Q: What is the target?

A: An SRA1/Sec31 domain-containing protein from the spider Larinioides sclopetarius, possibly just one domain of it.

Q: Where is the site? Here are the sequences.

Target: MVMKIGDSIPDSKEDEKLVKEISSCLNVEENLKEGSRESCDIPECDVEILKFVKSTFQNVLEDYPRKSERPLKEIDRRISLMEKAWYSNLSTEVKQDMYKMAQALSNGNIDSAEKIHCSLMVHYVREVKNWMVGVKHIIEMKKESGDLQSL

Starting minibinder: RRRRIRRRRRRREEEFIRRIIRAYRQIFRLMEAQDEVIDEAEKDGRRDERIREILREIEERFERAERIFQRVVERYREEERREKRR

This is the structural model for those sequences.
Amino acid sequence: MVMKIGDSIPDSKEDEKLVKEISSCLNVEENLKEGSRESCDIPECDVEILKFVKSTFQNVLEDYPRKSERPLKEIDRRISLMEKAWYSNLSTEVKQDMYKMAQALSNGNIDSAEKIHCSLMVHYVREVKNWMVGVKHIIEMKKESGDLQSL
Amino acid sequence: RRRRIRRRRRRREEEFIRRIIRAYRQIFRLMEAQDEVIDEAEKDGRRDERIREILREIEERFERAERIFQRVVERYREEERREKRR
């Protein structure tokens, strides 16, 4: 018999941050339609968007100092699932948001990457559910790399 | 009176957000559990029926968690639309 590991003590700081992010994504009046996306030069070519996203993720994985403490094989598996989805049924909106997330990561803007990740789960869960756990790991790794550099 | 209306609306919104967060976290826990089972099976080269049954159970629970998440998000949006017209 396998007992469920039920931790009833969540980290309240992470809960408050997640509450803010989900609340922001759910605000119907403030649907962040960054109208023309004029702040980004998003490629029109599907392949170039995917290439940039994968390259950005790979750089995060390569730069991470404590690779043995992270589930890299699982992350690679989820990135492969993302790539498969890219060629099958991923909507243009999701691809564009992934490009913006990769830009945020490459610039070290963790808060923006986390907001985009949350927004994708809230608005496009059917399309992204199978691989967002891998993307979540990558965002956390980038955040930890930044924290370790400030030591 | 106005203070009570704002307090009730705020309390209801907090309940929706809490349910969305719970379903959101369950989705990620199930994906992590799936990864752990796959990795252990691959490490030992095991592909027996017990492993397949565990993975099937995880997949079923994952699909249920996704439906719950989607349903709660949609109900929150419907309630927000209804309440935004003054």

A: Two binder helices lie across a mostly helical surface. It includes the target's nonpolar Leu18, Ile22, Met121 and Val133, and its charged Asp15, Glu74, Arg77 and Arg78. All structures and binding effects here are computed estimates, untested by experiment.

Q: Each step changes the binder and is compared with the running best. What does Met31→Phe do?

A: It ranks far worse, with no reliable binding pose. Met31, in the first helix, rests against the target's Arg78 and Val133, where a rigid ring may fit less easily than a flexible chain.

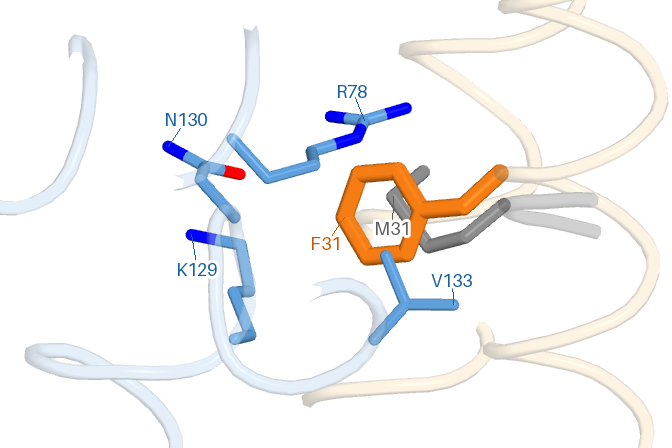
Met31→Phe near the target's Arg78 and Val133, with the old side chain gray, the new one orange and target residues blue. Dashes in these pictures mark polar contacts in a single prediction; the description keeps to bonds found in a majority of the models.

Q: And Gln34→Leu/Arg61→Trp/Phe62→Leu/Glu66→Asp?

A: A large predicted loss, and the pose becomes uncertain. Leucine cannot reproduce Gln34's hydrogen bond to the target's Arg78. In the second helix, Phe62 and Glu66 meet the target's Lys129, which shorter replacements may struggle to reach. No swap can be blamed individually.

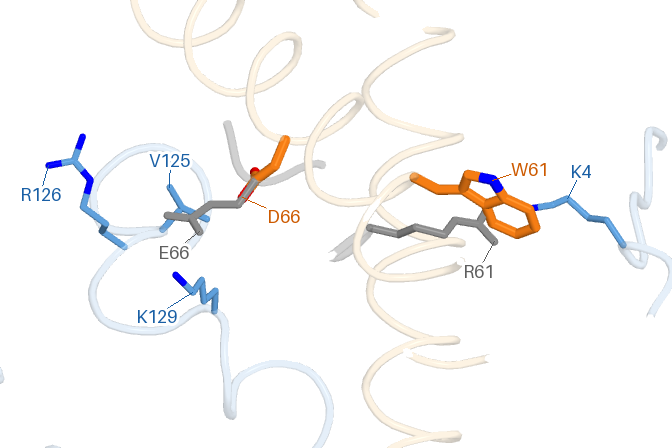
Glu66→Asp/Arg61→Trp laid onto the earlier pose, with the target's Val125, Arg126 and Lys129.

Q: What about Arg25→Glu?

A: It is predicted to be strongly deleterious, leaving no dependable pose. Arg25 forms a salt bridge with the target's Asp15, so glutamate probably turns attraction into repulsion.

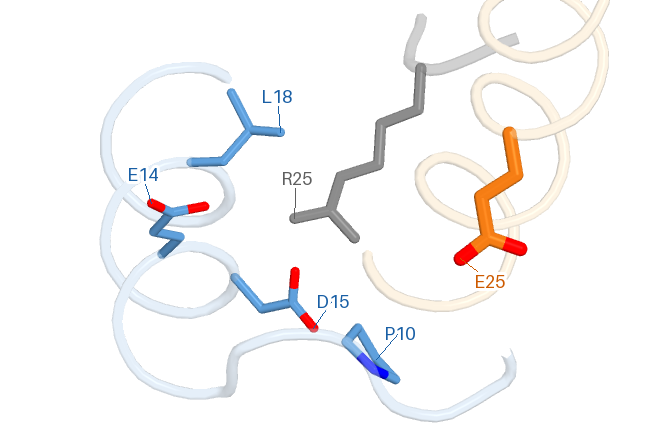
Arg25→Glu laid onto the earlier pose, with the target's Glu14, Asp15 and Leu18.

Q: Glu32→Met/Gln34→Arg/Glu66→Pro/Phe69→Glu?

A: This is far inferior by the score, with no convincing placement. Phe69 covers the target's Met121, Val122 and Val125, a poor setting for a charge. Proline at 66 gives up the salt bridge to the target's Lys129 and may kink the helix. Either could contribute.

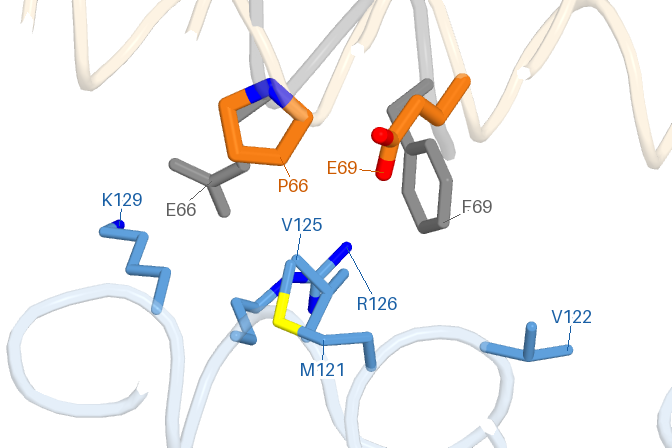
Glu66→Pro/Phe69→Glu laid onto the earlier pose, with the target's Met121, Val122, Val125 and Lys129.

Q: How does Ile21→Met/Tyr24→Val fare?

A: It ranks much worse, and the pose is unresolved. Ile21 contacts the target's Leu18 and Val19, while Tyr24 spans its Leu18 and Met121 and hydrogen-bonds to its His117. Valine probably leaves a gap, though the methionine may also matter.

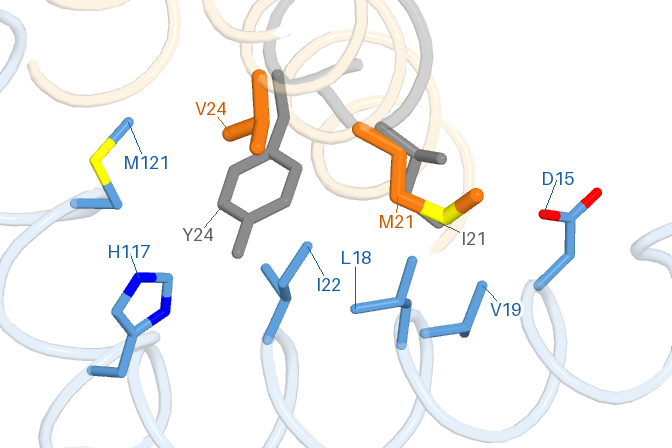
Ile21→Met/Tyr24→Val with the target's Leu18, Val19, His117 and Met121.

Q: Asp35→Ser/Gln70→Glu?

A: A predicted loss. Ser35 hydrogen-bonds to the target's Glu74 but gives up aspartate's salt bridges to the target's Arg77 and Arg78. Glu70 turns a hydrogen bond with the target's Arg126 into a salt bridge, apparently without compensating.

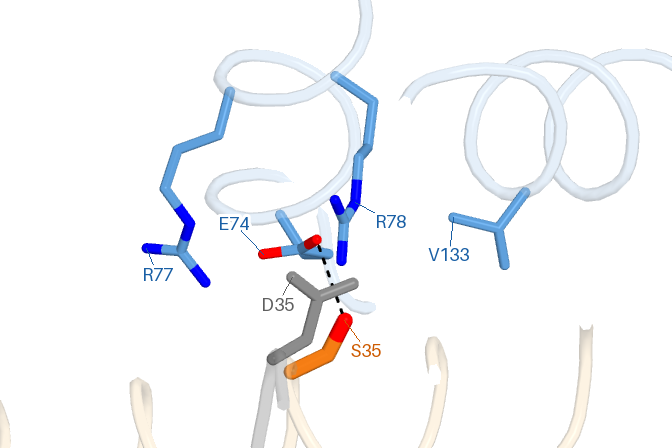
Asp35→Ser with the target's Glu74, Arg77 and Arg78.

Q: And Asp35→Ser alone?

A: It also ranks worse. Serine here hydrogen-bonds to the target's Glu74 and both arginines, which suggests that neutral bonds cannot replace a negative charge.

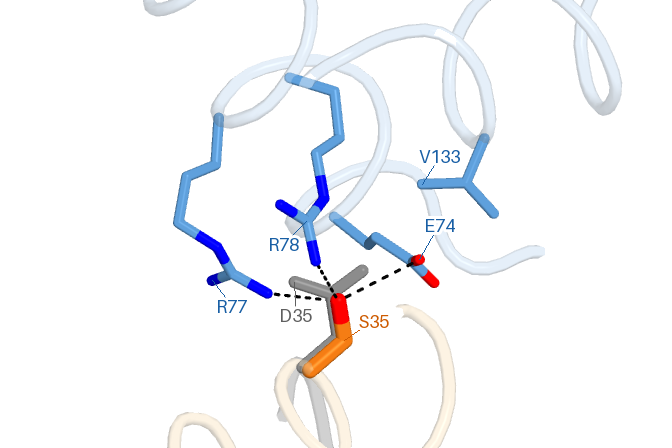
Asp35→Ser with the target's Glu74, Arg77, Arg78 and Val133.

Q: What does Ile17→Leu do?

A: It is predicted to be beneficial and becomes the running best. The side chain moves from the target's Val19 to its Ser23. The binder's Tyr24 also gains contact with the target's Ile22, and Phe62 with the target's Asn130. Leucine, which branches farther from the backbone, may let the helices settle better.

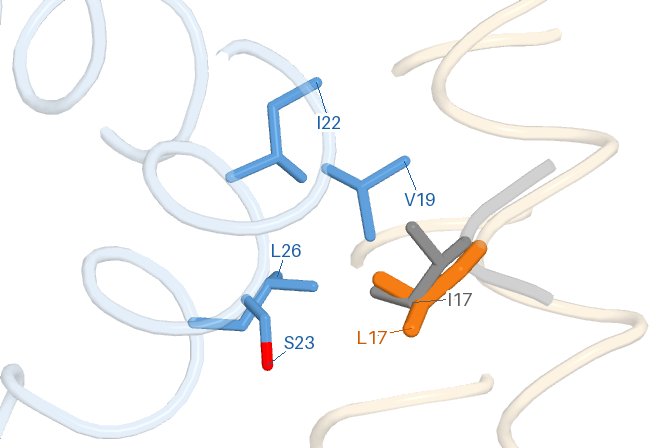
Ile17→Leu with the target's Val19, Ile22 and Ser23.

Q: Ile38→Tyr/Glu42→Arg?

A: The pair is predicted to destabilize the complex greatly. Tyrosine, like isoleucine, lies against the target's Arg77. Position 42 trades a salt bridge with the target's Lys73 for one with its Glu74, and the binder's Asp39 loses its bridge to the target's Arg77. That rearrangement may be the cost.

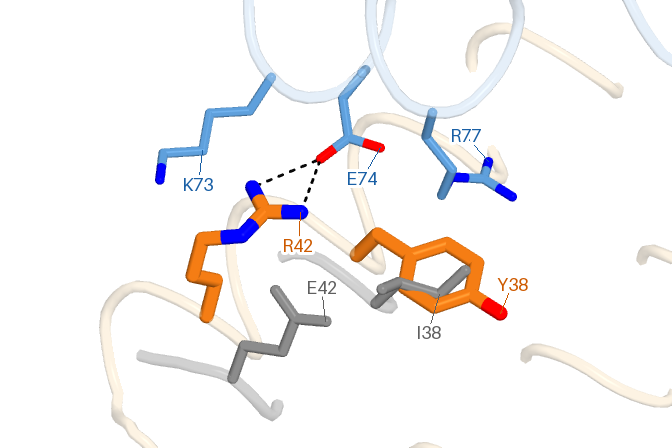
Glu42→Arg/Ile38→Tyr with the target's Lys73, Glu74 and Arg77.

Q: Ile38→Tyr/Asp39→Ile/Val73→Ile/Glu80→Ala?

A: A predicted gain, and all four swaps carry forward. Ile39 contacts the target's Glu74 without aspartate's like-charge repulsion, though it forfeits the bridge to the target's Arg77, against which Tyr38 rests. Ile73 keeps valine's contact with the target's Leu26 and adds its Val122, while Ala80 makes no lasting contact. The binder's Glu32 and Gln34 gain hydrogen bonds to the target's His137 and Arg77, respectively. The credit cannot be divided.

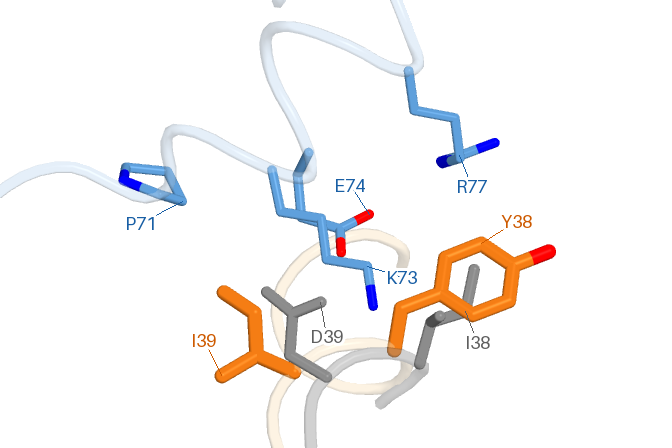
Asp39→Ile/Ile38→Tyr with the target's Pro71, Glu74 and Arg77.

Q: Ile73→Met?

A: It is inferior by the score. Methionine touches the same target residues, Leu26 and Val122, so the contacts do not explain the result. Its greater flexibility may be a cost.

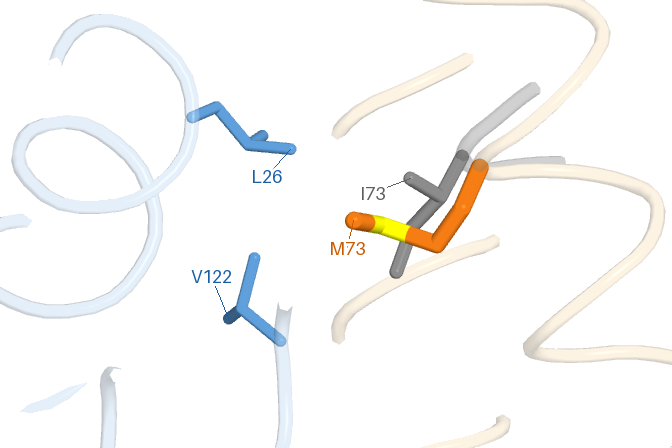
Ile73→Met with the target's Leu26 and Val122.

Q: Met31→Gln/Glu32→Tyr/Ala33→Leu/Tyr38→Ile?

A: This ranks worse. Gln31 puts a polar group against the target's Val133 and loses a backbone hydrogen bond with its Arg78. Tyr32 replaces the hydrogen bond to the target's His137 with packing, Ile38 no longer rests on the target's Arg77, and Leu33 stays clear of the interface. Several of these could add up.

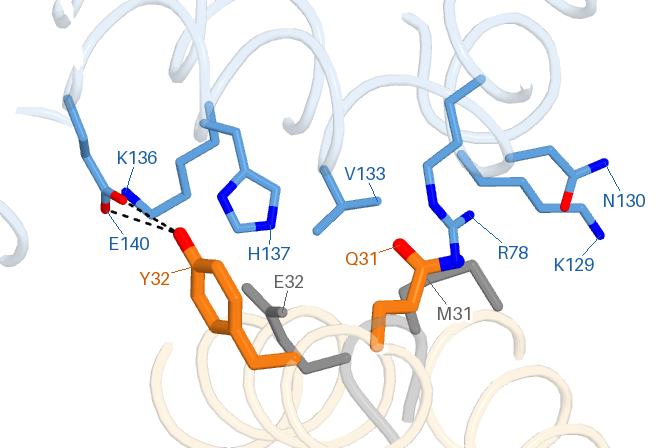
Met31→Gln/Glu32→Tyr with the target's Arg78, Val133, Lys136 and His137.

Q: Glu42→Arg/Asp48→Pro?

A: The pair is superior by the score and joins the running best. Arg42 again bridges to the target's Glu74, despite lying near its positive Lys73. Position 39 is now isoleucine, with no salt bridge to lose, which may explain the contrast with the earlier Arg42 step. Pro48 makes no stable target contact but could help by stiffening the start of the second helix.

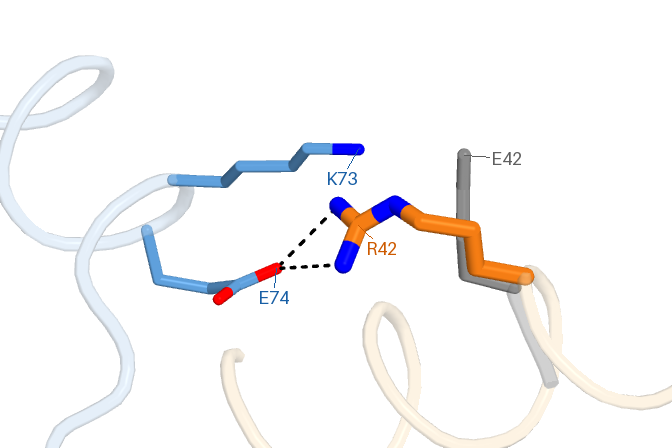
Glu42→Arg with the target's Lys73 and Glu74.

Q: Met31→Phe/Gln70→Glu?

A: A large predicted loss, without a trustworthy pose. Gln70 lies against the target's Val125 and Arg126, and Met31 against its Arg78 and Val133. Phe31 alone had the same effect earlier, making it the likelier cause.

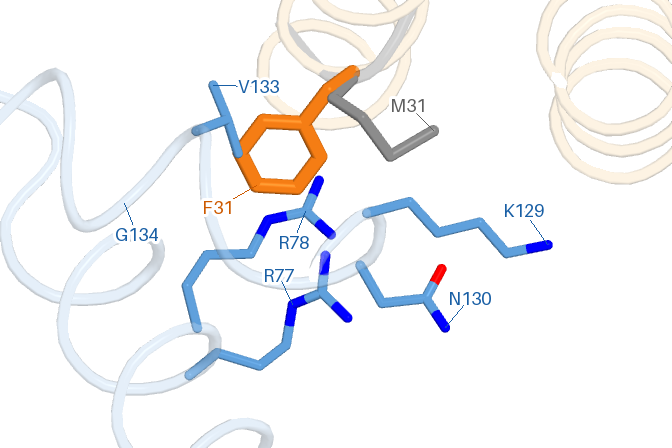
Met31→Phe laid onto the earlier pose, with the target's Arg78, Asn130 and Val133.

Q: Tyr76→Trp?

A: It is predicted to be neutral, so tyrosine stays. Both rings cover the target's Leu26. Tryptophan drops the hydrogen bond to the target's Asn27, which perhaps matters little or is offset by the larger ring.

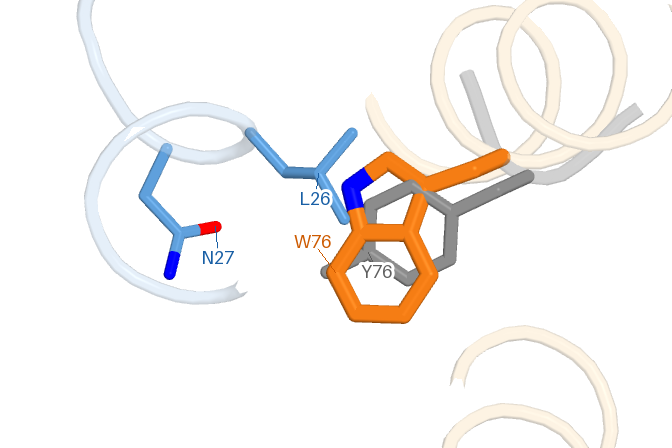
Tyr76→Trp with the target's Leu26 and Asn27.

Q: Ile27→Arg/Met31→Trp?

A: It ranks far worse, and the binder shifts. Arg27 exchanges nonpolar packing on the target's Met121 for a hydrogen bond to that residue's backbone. Trp31 leaves the target's Arg78 and reaches its His117, Met121 and Met132, while the binder's Leu17, Tyr24 and Phe28 lose contacts. The bulky ring may be displacing its neighbors.

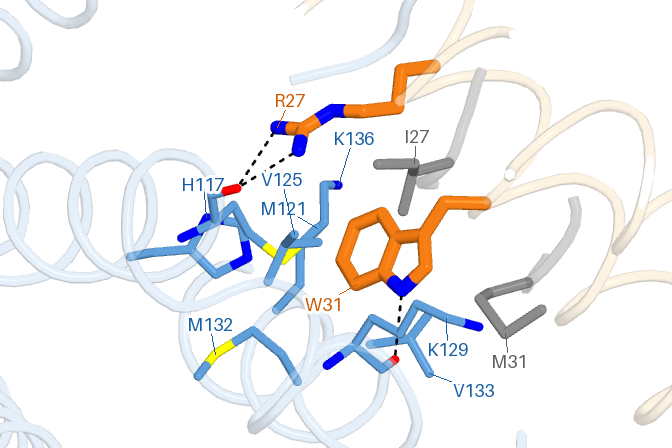
Met31→Trp/Ile27→Arg with the target's His117, Met121, Met132 and Val133.

Q: And Asp35→Ser on the present running best?

A: Here it is predicted to be strongly deleterious. Hydrogen bonds to the target's Glu74 and Arg78 replace the salt bridges, and the binder's Ile27, Met31 and Gln34 lose contacts. The binder's Arg42 also comes near the target's Arg77. With Asp39 and Glu42 gone, the charge at 35 probably matters more.

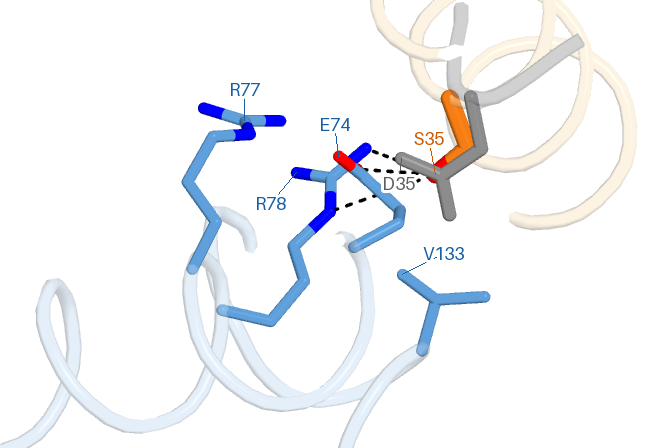
Asp35→Ser with the target's Glu74, Arg77 and Arg78.

Q: Which design is best overall?

A: The one carrying Ile17→Leu/Ile38→Tyr/Asp39→Ile/Glu42→Arg/Asp48→Pro/Val73→Ile/Glu80→Ala. It ranks far better than the start, with a confidently predicted interface.

Final design: RRRRIRRRRRRREEEFLRRIIRAYRQIFRLMEAQDEVYIEARKDGRRPERIREILREIEERFERAERIFQRVIERYREEARREKRR

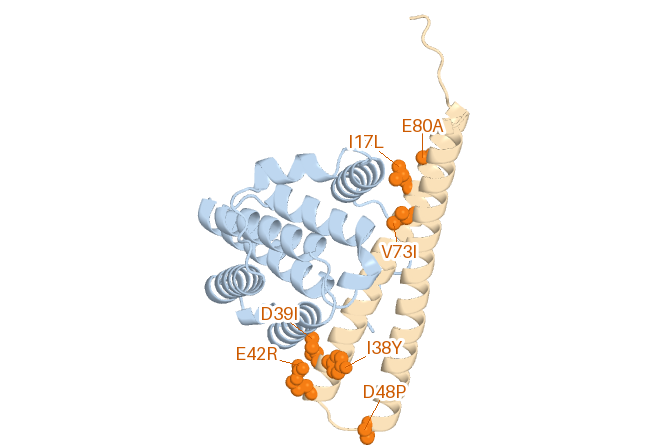
The final complex, with the target pale blue, the binder pale orange and side chains that differ from the start as orange spheres.

Q: What does this target want from a binder?

A: The predictions favor a nonpolar center, with the binder's Tyr24, Ile27, Phe28 and Phe69 around the target's Met121, and flexible Met31 against its Arg78 and Val133. Phe28 is never varied, and Tyr24, Ile27 and Phe69 only alongside other swaps, so their roles are inferred.

Around that center, they favor a positive side chain at binder position 25 for the target's Asp15, and a negative one at 35 for its Arg77 and Arg78. Leucine is preferred to isoleucine at 17, isoleucine to methionine at 73, and either tyrosine or tryptophan suits 76. Tyr38 and Arg42 rank well in designs that also carry Ile39, so these are best treated as a group.

The predictions argue against aromatic rings at 31, reversing the charge at 25, neutralizing 35, and putting charged side chains against the nonpolar center.